A tryptophan on a short helix marked the binding site on this MmcQ/YjbR family DNA-binding protein from Planctomycetota, beside strands bearing histidines and several arginines. The starting design was a helical minibinder of 63 residues. All structures and effects on binding here were computed, so they are informed guesses rather than measurements.

Target: MSPSAYRKLALALPETIEHEHMGHPDFRVGGRIFATLRPDAGLGMVRLFPAQQAEFVTQAPKVFSPVPGGWGQRGATYILLKPARAASVKAALLTAWLNTAPAKLIKKFQSGQ

Starting binder: PLDFAAFSGNEEALYALASRVRKEEGLDPESIAFLLLMELEGKEDEAIIERIYRRFKAEEAAQ

Predicted complex (target, then binder):
């Protein structure tokens, strides 16, 4: 999938705000980063818990990989965009958003879904 | 093993720790900068993290 499509999927999540640092987008909910994008590398990054990371990596090892070292051990996960399918990326972004969003917003989201 | 948040407000200490971790874990400057933004959110001025990033990029260019 393209970097532009990834950006659109991230921004479709409720109350998501895009910031830019070092020329690369990051995506925030409740003032906290849940995902980043490096358009020049075709690479996303999402905040997952370790068990969630393991499931994504197992199901799509060509797409999802742990960040090296201690951050990856805590669940930080790269998304290689080129081979990625939209459904898989959308699931990863939603999971990261749910891990990060304020409890009141999650409750509102779940009651409307 | 060191806590980045313990060095909040000390740019040189943050740079030194980040430089060590980047080298040991094989992270590029972009990856470690975003990981620091996430780890230090609410605890550190983002401008400090951007300066650390720029120092790492300058080091890559210099060999």

The first candidate, L27F+L35F, changed binder leucines that flanked that tryptophan, target W71. Loop residue L27 also touched target P68, while L35, in helix 2, reached target M45 and V67. Binding was predicted to be on par with the running best, still the starting design. Both rings kept contact with W71, suggesting that extra bulk fitted but added little.

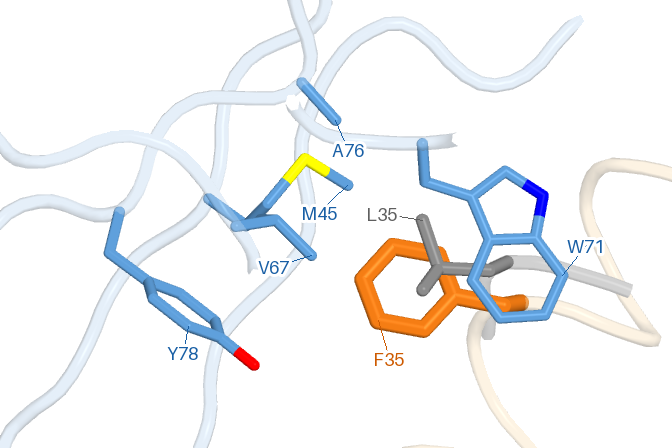
L35F near target M45, V67 and W71, with the old side chain gray, the new one orange and target residues blue. These views use one predicted model apiece and draw its polar contacts as dashes; the text counts only contacts that most of the models share.

F34N replaced a helix 2 ring that lay against target H24 and T36. Modelled binding was essentially unchanged. Asparagine kept only the T36 contact, so the ring seemed dispensable.

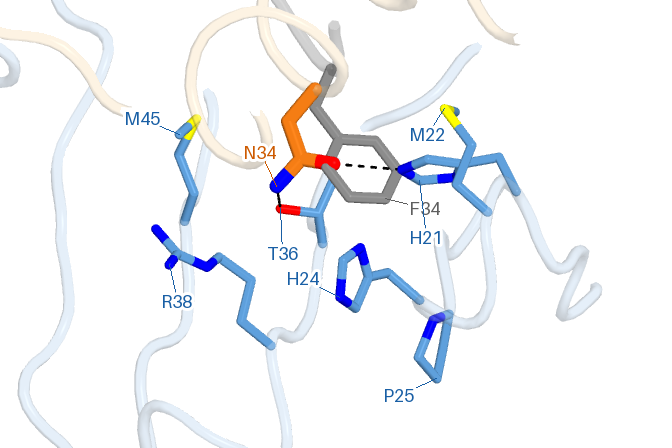
F34N beside target H24, T36 and R38.

A33M lengthened a helix 2 alanine that touched target M22. The variant was predicted to associate more readily and became the running best. Methionine reached target H21, and binder R54 met M22. The flexible side chain probably covered surface beyond alanine's reach.

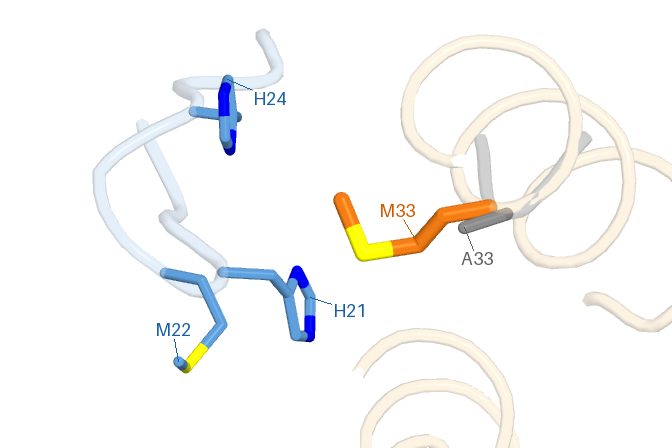
A33M with target H21, M22 and H24.

F34Y added a hydroxyl to the binder ring, which now contacted target H24, P25, T36, L37 and R38. This variant was expected to bind less tightly than the running best. Tyrosine hydrogen-bonded to the backbone of H24 and P25, but binder F4, V21 and I32 lost target W71. Satisfying the hydroxyl may have cost packing elsewhere.

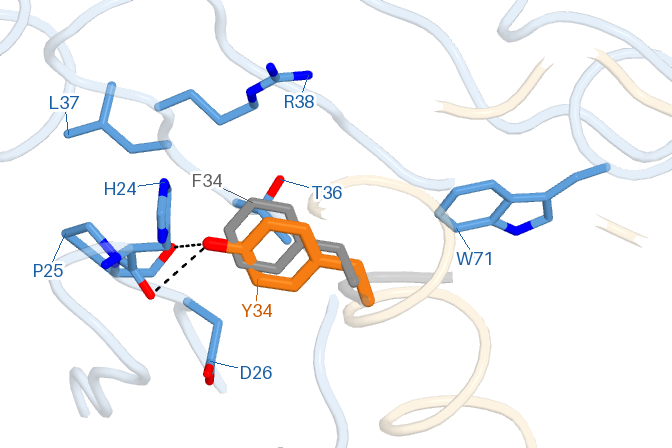
F34Y among target H24, P25, T36 and R38.

L27I reshaped the binder's loop leucine next to target P68 and W71. The prediction put it level with the running best, and it was not kept. Isoleucine held the same partners, as might be expected of a similar hydrophobic residue.

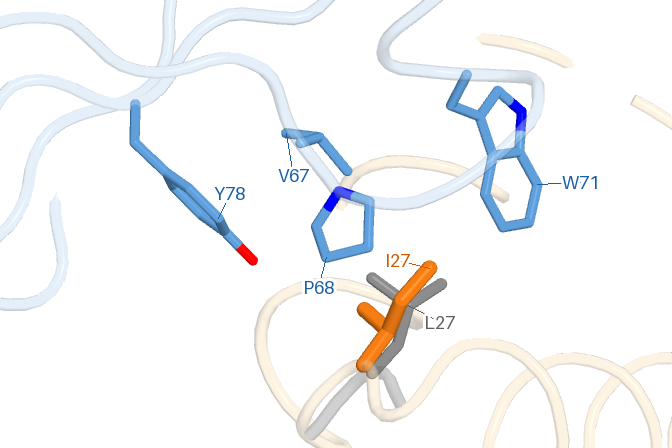
L27I beside target P68 and W71.

P1N+S31D altered the binder's first residue, which had no stable target contact, and a helix 2 serine hydrogen-bonded to target Y78. Computed binding improved, and both mutations joined A33M in the running best. Binder D31 kept the hydrogen bond, rested against Y78 and formed a salt bridge with target R38, while N1 found no lasting partner. Charge pairing was the likelier cause, although neither mutation was tested alone.

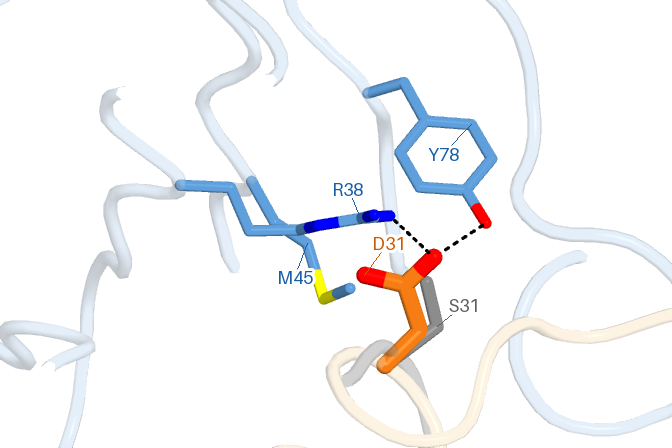
S31D with target R38, M45 and Y78.

L27A+L35I returned to the binder leucines, then touching target P68 and M45 respectively, as well as W71. It was predicted to be a far poorer binder than the running best. A27 made no stable contact, I35 kept only W71, and binder F4 and V21 came away from that tryptophan. Thinner hydrophobic cover was a plausible cause, though the blame could not be divided between the mutations.

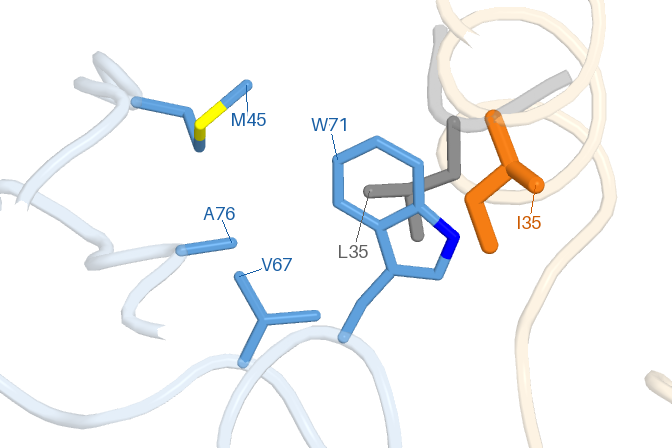
L35I near target M45, V67 and W71.

L27I was then tried on the updated binder, where the leucine still met target P68 and W71. Predicted binding again stayed about the same, and leucine remained. Isoleucine preserved both contacts, so the exact branching seemed unimportant.

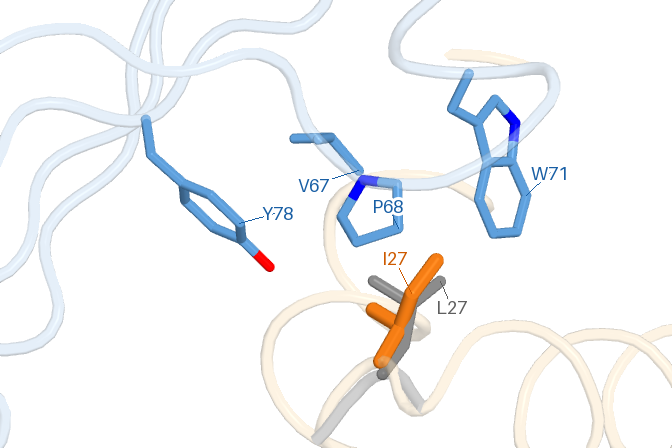
L27I with target V67, P68, W71 and Y78.

F34M put a flexible chain in place of the binder ring touching target H24, T36, L37 and R38. The variant was modelled to associate about as readily as the running best and was not adopted. Methionine lay against target D26 and T36, further evidence that this position did not need an aromatic residue.

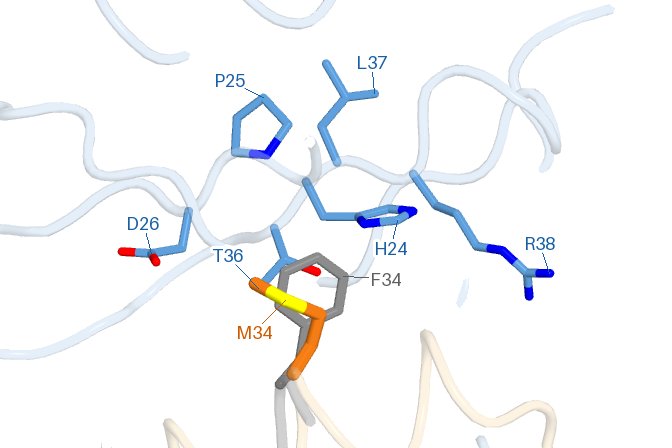
F34M beside target H24, D26 and T36.

L37I+E39Y changed helix 2, where L37 touched target H21, and E39 hydrogen-bonded to target W71 and paired with target R74. The variant was expected to bind far less tightly. The binder docked differently, with I37 against target M45, V67 and W71, and Y39 by target H21, M22 and H24. The positions had traded ends of the site, perhaps because the original contacts had helped orient the helix.

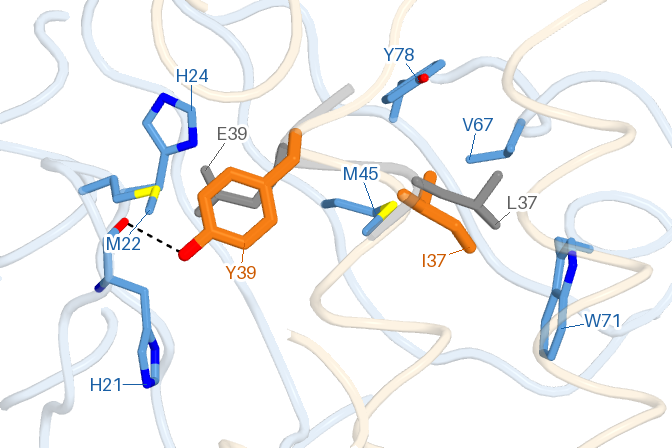
L37I+E39Y near target H21, M22 and W71, with the old binder overlaid on the new pose.

L37D+Y53T put a charge at the binder leucine touching target H21 and shortened a helix 3 tyrosine resting on target M22. This was predicted to be a much poorer binder than the running best. The pose changed, leaving D37 against target W71 and T53 without a stable partner. Lost packing around H21 and M22 may have unseated the binder, though either mutation could have been responsible.

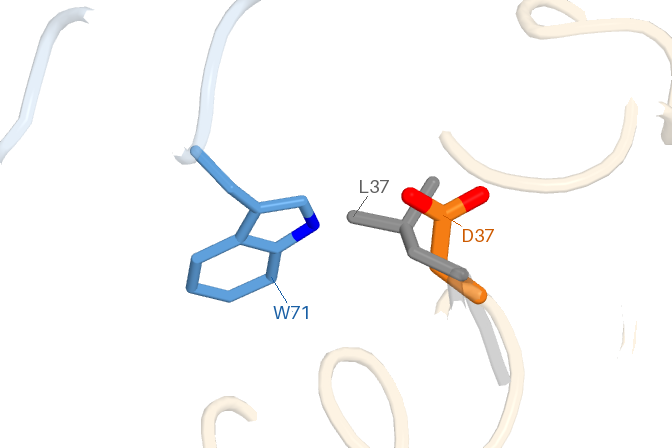
L37D by target W71, with the old binder overlaid on the new pose.

E41F replaced a binder loop glutamate that formed salt bridges with target R32 and R47 and a hydrogen bond to the backbone of target I33. Computed binding was reduced. Phenylalanine leaned on target G31 and R32 but made none of those polar interactions, and packing apparently could not compensate.

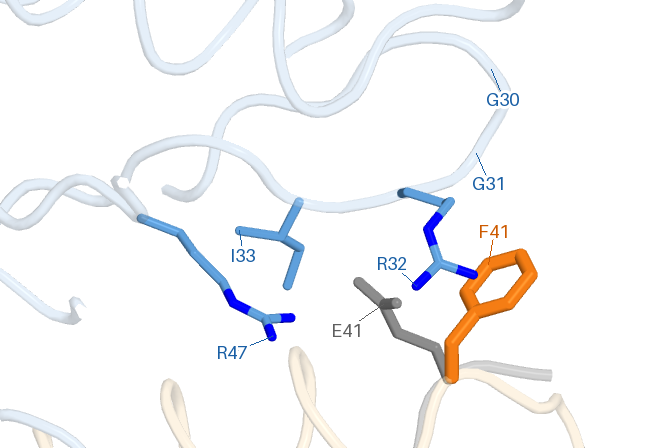
E41F among target G31, R32, I33 and R47.

E25D+L35M shortened a helix 1 glutamate next to target G69 and replaced the binder leucine on target M45 and W71. The variant was predicted to associate more readily, and both mutations entered the running best. D25 gained a hydrogen bond to the backbone of target G70. M35 kept W71 and binder M38 joined it there, although binder F4, V21 and L27 lost that contact. The shorter acid may have been better placed, or methionine may have eased repacking; their effects were not separated.

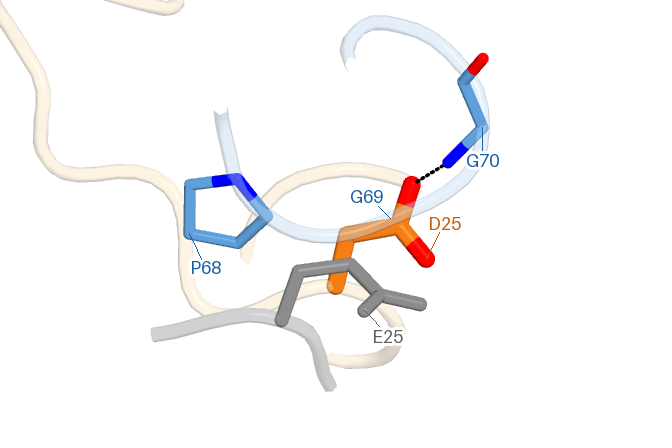
E25D beside target P68, G69 and G70.

M35L+E41R restored the binder leucine at target W71 and reversed the charge facing target R32 and R47. This variant was expected to bind less tightly than the running best. The earlier packing around W71 returned, but binder D25 lost its hydrogen bond, and R41 sat close to the similarly charged R32. Repulsion probably contributed, though the reversion might also have mattered.

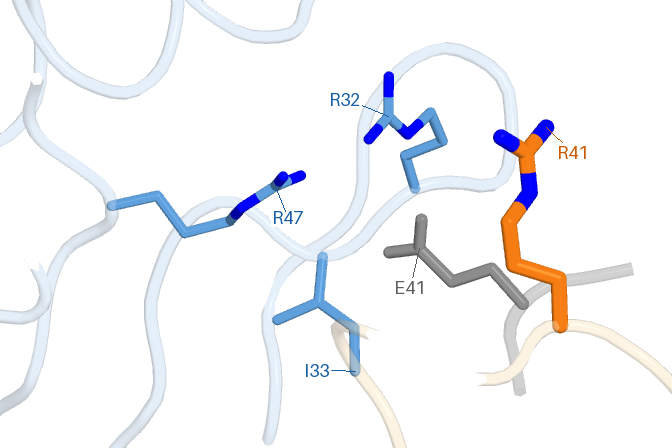
E41R with target R32, I33 and R47.

F34Y was revisited with the binder ring now touching target H24, T36 and R38. Once more the prediction was a poorer binder. Tyrosine hydrogen-bonded to target D26 and the H24 backbone, and reached target I33 and W71. These richer contacts did not explain the result, though stripping water from a hydroxyl can cost more than its new bonds repay.

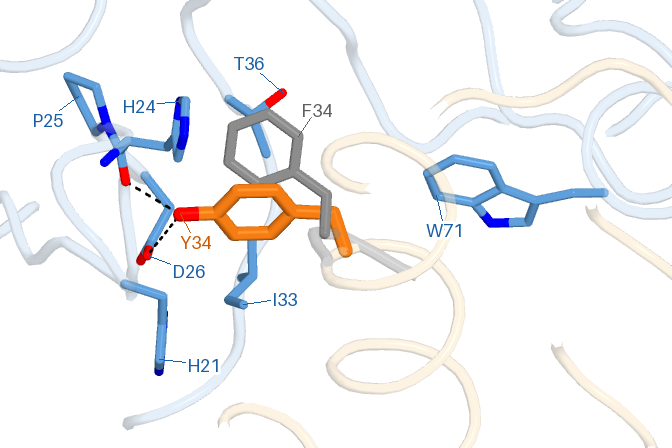
F34Y among target H24, D26, I33, T36 and W71.

L27I+E41R changed the binder leucine on target P68 and the glutamate paired with target R32 and R47. Modelled binding fell. I27 touched P68 and target W71, while R41 faced R32 without the salt bridges, and binder D25 lost its hydrogen bond. Since L27I alone had been neutral in earlier designs, the charge reversal was the likely cause.

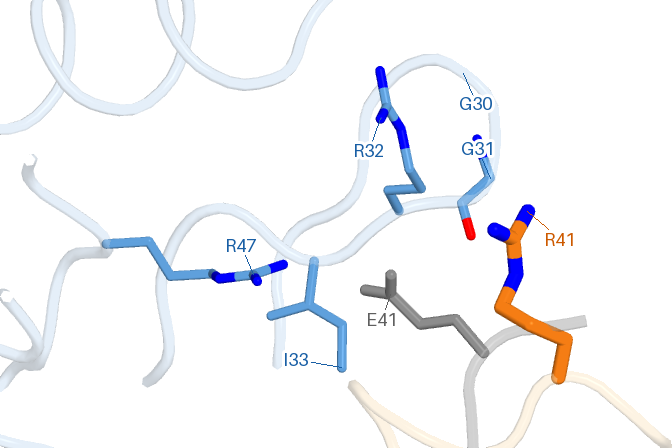
E41R near target G31, R32, I33 and R47.

The best design overall carried P1N+E25D+S31D+A33M+L35M. It had a confidently modelled interface and was predicted to bind far better than the starting design.

Final binder: NLDFAAFSGNEEALYALASRVRKEDGLDPEDIMFMLLMELEGKEDEAIIERIYRRFKAEEAAQ

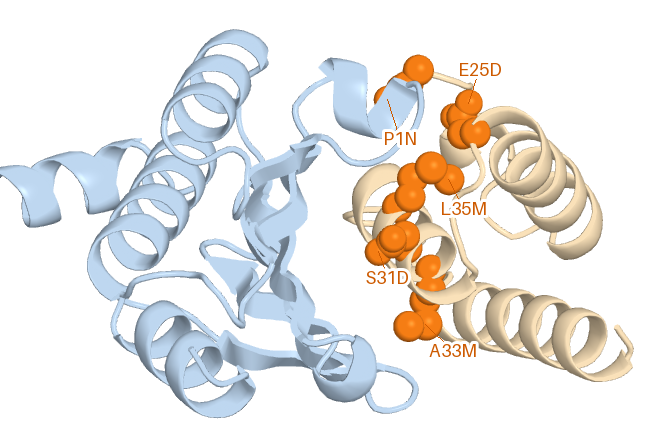
The final complex, with the target pale blue, the binder pale orange and side chains that differ from the start as orange spheres.

For this target, the predictions favored a hydrophobic face on helix 2, bordered by acids that met the target's arginines. Binder E41 paired with R32 and R47, binder D28, E30 and D31 with R38, binder E39 with R74, and binder E46 with R28. The evidence was clearest for E41, since every candidate replacing it fared worse. A short acid at binder position 25 could also reach the backbone of target G70.

For packing, the predictions favored methionine at binder position 33 against target H21, M22 and H24, with binder L37 and Y53 retained nearby. They also favored sizeable hydrophobic residues at binder positions 27 and 35, by target P68 and W71. Binder position 34 accepted phenylalanine, methionine or asparagine. The changes to avoid were tyrosine at 34 despite its hydrogen bonds, an aromatic or positive residue at 41, and the pairs L27A+L35I, L37I+E39Y and L37D+Y53T, which thinned the packing or shifted the pose.